# Fitting a nanobody to a Por secretion system sorting domain

This site asks a binder to handle two kinds of chemistry at once. Its β-strands expose valine, leucine and tyrosine side chains, while acidic, basic and amide groups sit close by. Covering the nonpolar surface therefore means approaching polar groups that need either a partner or continued access to water. The target is a Por secretion system C-terminal sorting domain-containing protein from Bacteroidaceae, possibly just one domain of it, and the binder is a 113-residue nanobody.

Target sequence: MDKRSNKTFEFQLDTEKGVLCLSDLLINTMVYLYNDNGYLQVKELCISSSLTLELPKRGTYVLVILHPASEVVVRRIIY

Starting nanobody: EVQLVESGGGVVQPGGSLRLSCVASRITLDIFALAWYRQTPGNQRDWLATILNEILLSYADSVKGRFTVSRDNAKNTVYLQMNSLRPEDTALYYCRDPLDDYWGQGTLVTVSS

Predicted structure:
């Protein structure tokens, strides 16, 4: 498994506070966050290079980053 | 372990259609996201489309309007409907689970007059 994705953004999770910080986002990026039951928690259009998301409870989430200029990014987030 | 299996490839004339399938075998999973890629010899795999649940679909510009992704959750299967095929669509087509980074073995599509 040696697939490398194009650089589009960085993220950091504060595992104590449940805060997910996204940086280096392209302008007009859509950010979706789903919980482990598949329900949408966050839908945000980013007009800047950063976004901070609060995770309401411990669990697994799926982060989706969508921008017209790039391939969709899908990542598992574990809090 | 998940195994993704593509099928439906074959030979078709320009302007024709094919429907590819990608099924998760060996383990029944709730597939959240699945993506289609294609590869010609000597080149990197090109992203074509991604389906996340049935609500979010995204397509590369090169295939918009000609290719459609759909899924059948009861069968853990994602489809790629390819219409108006062109010789440049000739490639080995792969499906991928982008969350866990699993790939299928590919199915060959040849568009030739």
């Amino acid at each position: 498994m040696d697939k490398r994705s194009n650089k589009t953004f960085e993220f950091q999770l504060d595992t104590e506070k449940g805060v997910l910080c996204l940086s280096d986002l392209l302008i007009n990026t859509m950010v979706y966050l789903y919980n482990d039951n598949g329900y949408l928690q966050v839908k945000e259009l980013c007009i800047s290079s950063s976004l901070t998301l609060e995770l309401p409870k411990r669990g697994t989430y799926v982060l989706v980053i969508l921008h017209p200029a790039s391939e969709v990014v899908v990542r598992r987030i574990i809090y | 372990e998940v195994q993704l299996v593509e099928s439906g490839g074959g030979v078709v004339q320009p302007g024709g259609s094919l429907r590819l399938s990608c099924v998760a075998s060996r383990i029944t999973l709730d597939i959240f996201a699945l993506a289609w890629y294609r590869q010609t010899p000597g080149n990197q795999r090109d992203w074509l489309a991604t389906i996340l649940n049935e609500i979010l679909l995204s397509y590369a510009d090169s295939v918009k309007g000609r290719f459609t992704v759909s899924r059948d959750n009861a069968k853990n299967t994602v489809y790629l409907q390819m219409n108006s095929l062109r010789p440049e669509d000739t490639a080995l087509y792969y499906c991928r689970d982008p969350l866990d980074d699993y790939w299928g073995q590919g199915t060959l599509v040849t568009v030739s007059s």

All structures here are computed, so every effect on binding is a prediction rather than a measurement. Numbering runs sequentially along each chain and follows no antibody scheme.

In the starting model, the nanobody's CDR3 lays P98 and L99 against the target strand around V74, while its R96 and D100 form salt bridges with target E71 and R76, respectively. Framework residues Y37 and W47 meet the target loop carrying E71 and V72. F32 in CDR1 touches target V62, and L56 in CDR2 rests against target Y32 and Y34.

## Trial 1: L99V

L99V is predicted to diminish binding relative to the starting design. The CDR3 leucine lies against target V62, V74, R75 and R76, and with valine the nanobody cannot be placed reliably on the target. Valine is a carbon shorter and branches nearer the backbone, so it may fail to span this patch. The leucine stays.

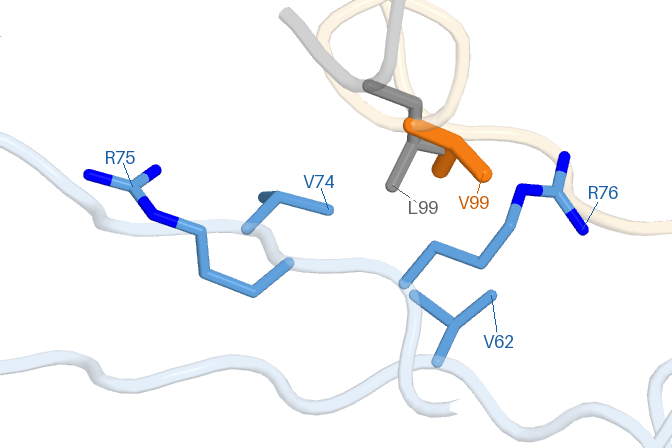
L99V beside target V62, V74, R75 and R76, with the old side chain in gray, the new one in orange and target residues in blue. Dashes in these pictures mark polar contacts in a single prediction; the description keeps to bonds found in a majority of the models.

## Trial 2: D30K+S58N

D30K+S58N is predicted to boost binding. In CDR1, D30 has no consistent partner, whereas K30 lies against target N37 and hydrogen-bonds to it. In CDR2, S58 only grazes target L66 and V72, and N58 is similarly peripheral near H67, P68, S70 and V72. The nanobody also repositions, bringing its L57 onto target L66 and V72 as its L56 leaves Y32 and Y34.

Replacing a negative charge with a positive one near target D36 could be favorable, but the two mutations arrive together and neither can take the credit alone. Both are carried forward in the best design so far.

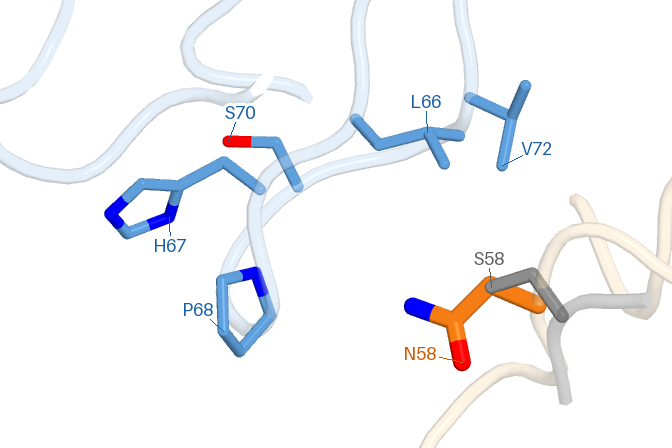
S58N with target L66, H67, P68, S70 and V72.

## Trial 3: I31V+L52I

With I31V+L52I, predicted binding is weaker than for the best design so far. At CDR1 position 31, valine keeps the contacts with target Y34 and V62 but loses G38. At CDR2 position 52, isoleucine trades target Y34 for V64 and V74, and binder L57 comes away from L66 and V72. Even these conservative swaps rearrange the packing, though this trial cannot separate their effects. Neither is kept.

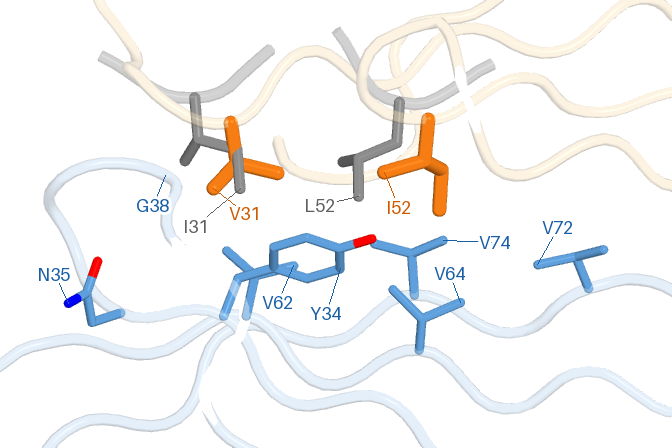
I31V+L52I among target residues including Y34, G38, V62, V64 and V74.

## Trial 4: K30T+L57M

K30T+L57M is expected to reduce affinity. Threonine loses the lysine's hydrogen bond and contact with target N37, and methionine finds no lasting replacement for the leucine's contacts with target L66 and V72. The nanobody settles differently, with its L52 on target V64 and its L56 on Y32, but these gains apparently fall short. Either mutation could be responsible, and both are dropped.

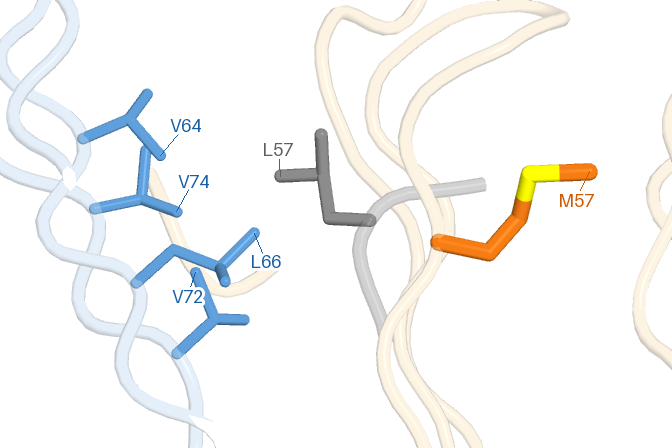
L57M near target V64, L66, V72 and V74.

## Trial 5: N58V+L99S

N58V+L99S is predicted to be strongly deleterious. No dependable complex emerges, so the new contacts are unknown. Beforehand, binder N58 only brushes the target, while L99 covers V62 and the stretch from V74 to R76. A small polar serine seems a poor substitute for that leucine, although N58V may contribute too. The best design so far is unchanged.

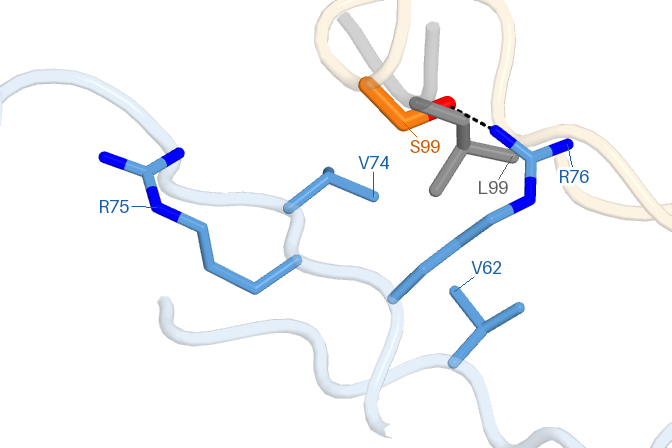
L99S with target V62, V74, R75 and R76.

## Trial 6: K30L

K30L is predicted to be harmful. Leucine still touches target N37, but it cannot make the lysine's hydrogen bond and carries no charge. This suggests that hydrocarbon contact alone is insufficient beside the polar loop containing target D36 and N37. The lysine is retained.

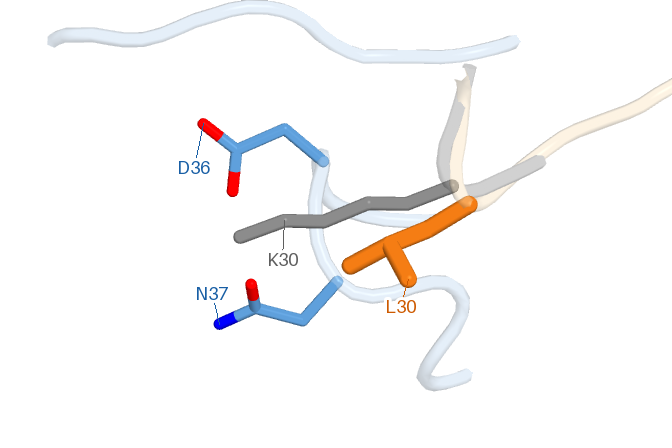
K30L next to target D36 and N37.

## Trial 7: L52I

L52I on its own is predicted to diminish binding. As in trial 3, the side chain leaves target Y34 for V64 and V74. The nanobody moves, and its L57 loses target L66 and V72, while its L56 and N58 pick up Y32 and L66, respectively.

Leucine and isoleucine are isomers, so the likely issue is shape, with branching next to the backbone changing how CDR2 sits on the strands. L52I could by itself account for the result of trial 3, and it is discarded.

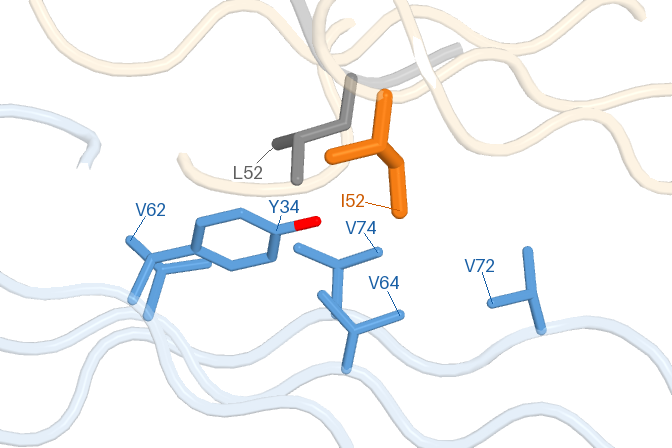
L52I with target Y34, V62, V64, V72 and V74.

## Trial 8: I31V

I31V alone is predicted to be neutral. The shorter side chain keeps target V62 and exchanges Y34 and G38 for D36. Position 31 seems to tolerate losing a carbon in this design, which further implicates L52I in trial 3. The best design so far keeps its isoleucine.

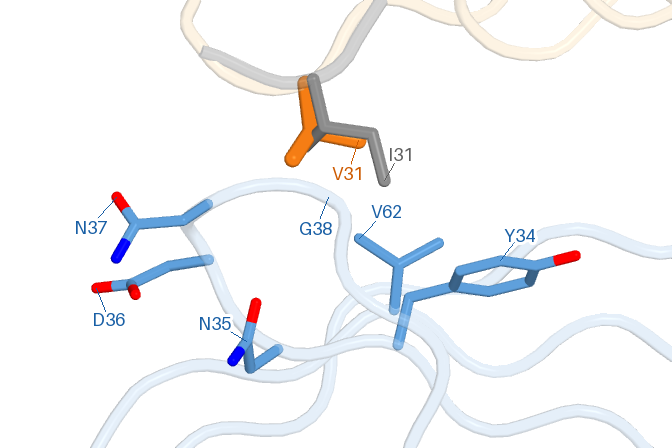
I31V beside target V62 and the segment from Y34 to G38.

## Trial 9: K30R

K30R is expected to leave affinity about the same. Arginine rests against target N37 without the lysine's hydrogen bond. Leucine also lacks that bond and fares worse, so the bond alone cannot explain the pattern. A better-fitting inference is that a long, positively charged side chain suits the neighborhood of target D36. With no gain from the swap, K30 stays.

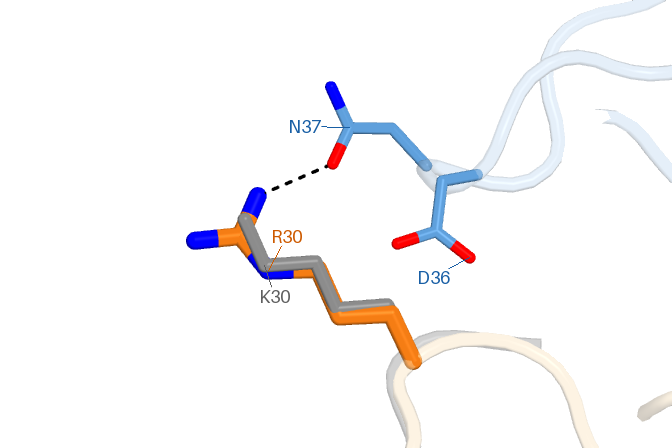
K30R alongside target D36 and N37.

## Trial 10: N53F

N53F is predicted to be beneficial. The CDR2 asparagine has no regular contact with the target, whereas phenylalanine lies across the loop of D36, N37 and G38. Even a polar loop offers flat peptide groups to an aromatic ring, and glycine leaves the backbone accessible, which may explain the fit.

Nearby contacts adjust as well. Binder K30 now leans on target D36 in place of N37 while keeping its hydrogen bond to N37, and binder L52 and I55 gain target V62 and Y34, respectively. In exchange, binder L57 gives up target L66, and L99 gives up V62. N53F joins D30K+S58N in the best design so far.

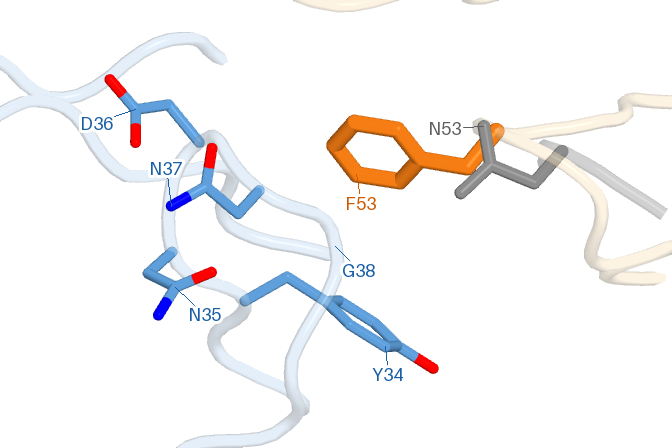
N53F with target Y34, N35, D36, N37 and G38.

## Trial 11: I31V+L99V

Predicted binding is much weaker with I31V+L99V. Binder position 31 loses target D36 and V62, and position 99 keeps V74 and R76 but loses R75. As the nanobody reorients, its K30 detaches from target D36 and N37 and its I55 leaves Y34, although F32 gains V62. The earlier single mutations make L99V the likelier cause, but they predate F53. The pair is rejected.

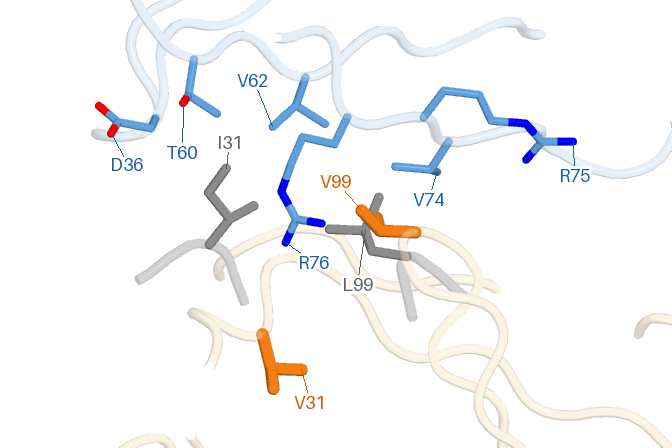
I31V+L99V with target D36, T60, V62, V74, R75 and R76.

## Trial 12: L99V

L99V alone, now in the design carrying F53, is expected to reduce affinity sharply. Valine again reaches target V74 and R76 but misses R75, and the binding orientation changes. Binder K30 swaps its hydrogen bond to target N37 for one to the D36 backbone, I31 loses D36, and F32 moves onto D36 and V62.

A large predicted loss thus occurs without I31V. The leucine's reach in CDR3 may help set the position of the whole nanobody, including CDR1, and L99 is retained.

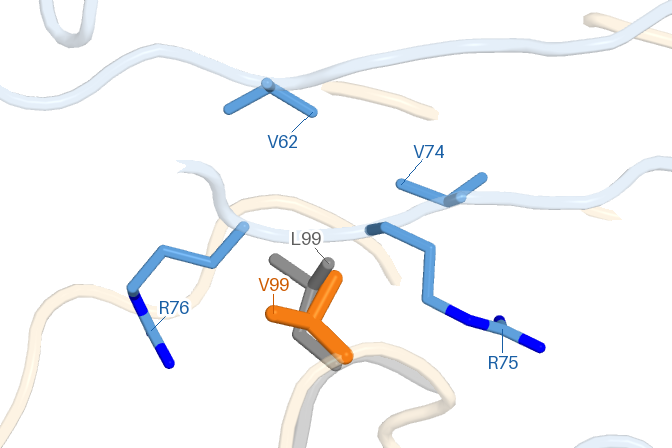
L99V against target V62, V74, R75 and R76.

## Trial 13: L57T+L99V

L57T+L99V is predicted to be very harmful. Before the change, binder L57 covers target V64 and V72, and L99 covers V74 through R76. Afterward, the placement is too uncertain to read contacts from. Threonine is smaller and more polar than leucine and may suit those target valines poorly, but L99V is already so costly that any effect of L57T is hidden. Neither is carried forward.

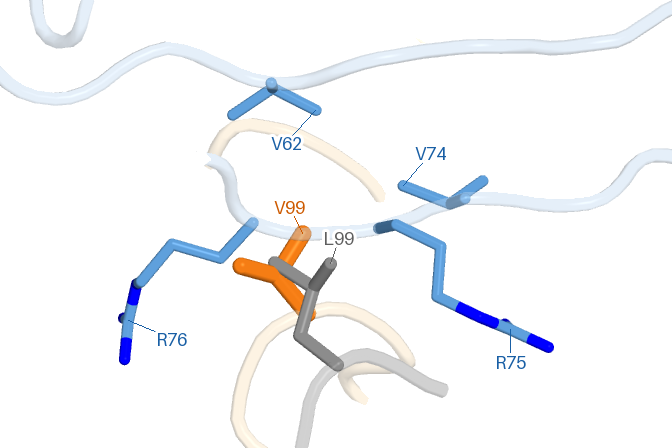
L99V near target V62 and strand residues V74 to R76.

## Trial 14: I31V+A33I

I31V+A33I is predicted to diminish binding greatly. In the best design so far, I31 touches target D36 and V62, while A33 has no persistent target partner. The mutant yields no trustworthy arrangement, and the contacts do not explain why.

Since I31V is neutral in trial 8, one possibility is that a bulky isoleucine at 33 crowds the nanobody's own loops. However, A33I is not tested alone, and I31V could behave differently alongside F53. Both are dropped.

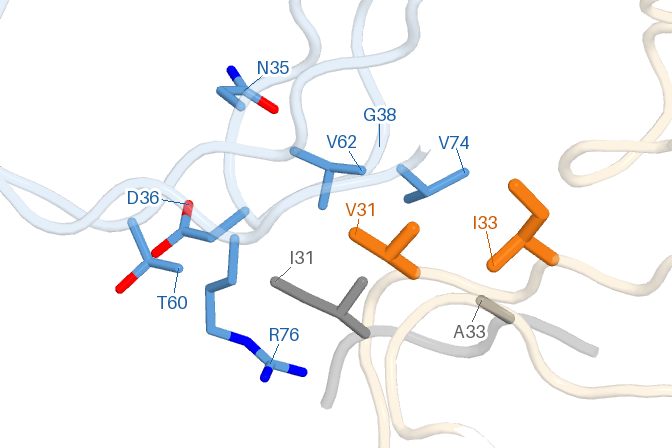
I31V+A33I with target residues including D36, G38, V62, V74 and R76.

## Trial 15: D100E

D100E is predicted to be highly deleterious. The CDR3 aspartate forms a salt bridge with target R76, and with glutamate there is no convincing model of the complex. The charge is unchanged and the side chain is just one methylene longer, so the salt bridge or the CDR3 conformation probably depends on aspartate's geometry. D100 stays.

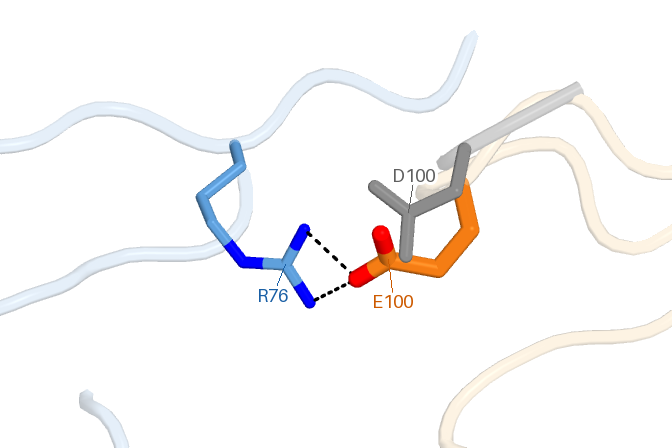
D100E beside target R76.

## Trial 16: F53P+L99V

With F53P+L99V, predicted binding is far weaker. The mutations remove the aromatic ring from target D36, N37 and G38 and shorten the side chain facing V74, R75 and R76, and the nanobody's position becomes unresolved. Proline may also distort CDR2 by restricting its backbone, but its share cannot be separated from that of L99V. Neither mutation is kept.

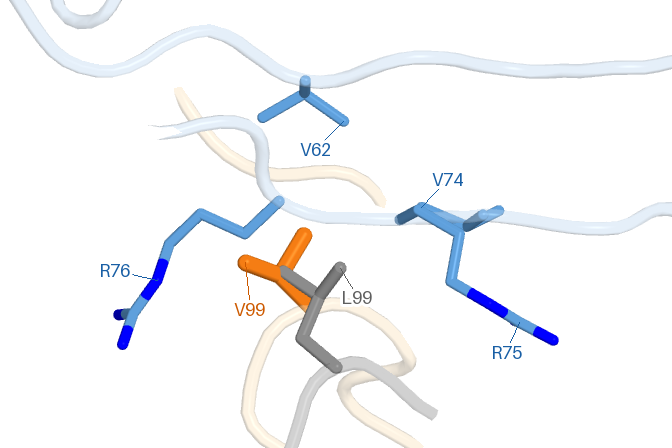
L99V shown with target V62, V74, R75 and R76.

## The final design

The overall best is the design from trial 10, which carries D30K+N53F+S58N. Its predicted binding is much stronger than that of the starting nanobody, with moderate confidence in the modeled interface.

Final sequence: EVQLVESGGGVVQPGGSLRLSCVASRITLKIFALAWYRQTPGNQRDWLATILFEILLNYADSVKGRFTVSRDNAKNTVYLQMNSLRPEDTALYYCRDPLDDYWGQGTLVTVSS

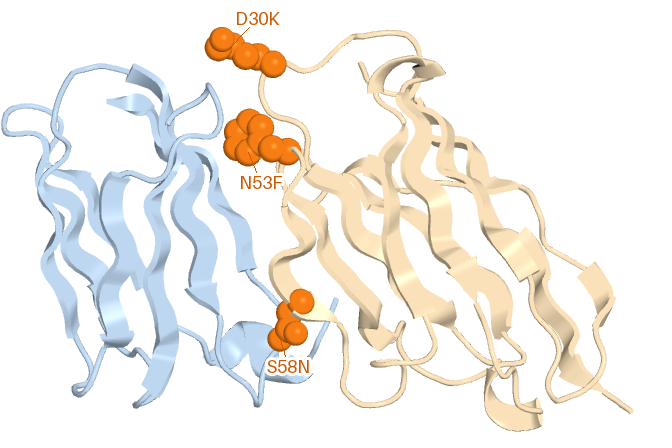
The whole final complex, with the target in pale blue, the nanobody in pale orange and the side chains changed by D30K+N53F+S58N as orange spheres.

## What this target wants from a binder

Along the target strand from V74 to R76, the predictions favor a precisely shaped CDR3: P98 against V74, leucine at 99 spanning the stretch, and aspartate at 100 paired with R76. At the target loop from D36 to G38, they favor phenylalanine at binder position 53 and a long positive side chain, lysine or arginine, at 30.

Between these regions, the models place aliphatic binder residues on the target's nonpolar surface, with I31 on V62, L52 on Y34 and V62, I55 on Y34, and L57 on V64 and V72. Binder Y37, W47, T50 and R96 engage the loop at target E71 and V72, though no trial probes them, and the separate value of N58 is unknown.

The predictions argue against shortening L99, lengthening D100, moving the branch point of L52 or putting a plain hydrophobic residue at 30, and more tentatively against adding bulk at 33. At positions 52, 99 and 100, they favor preserving the side chain's exact shape as well as its chemical class.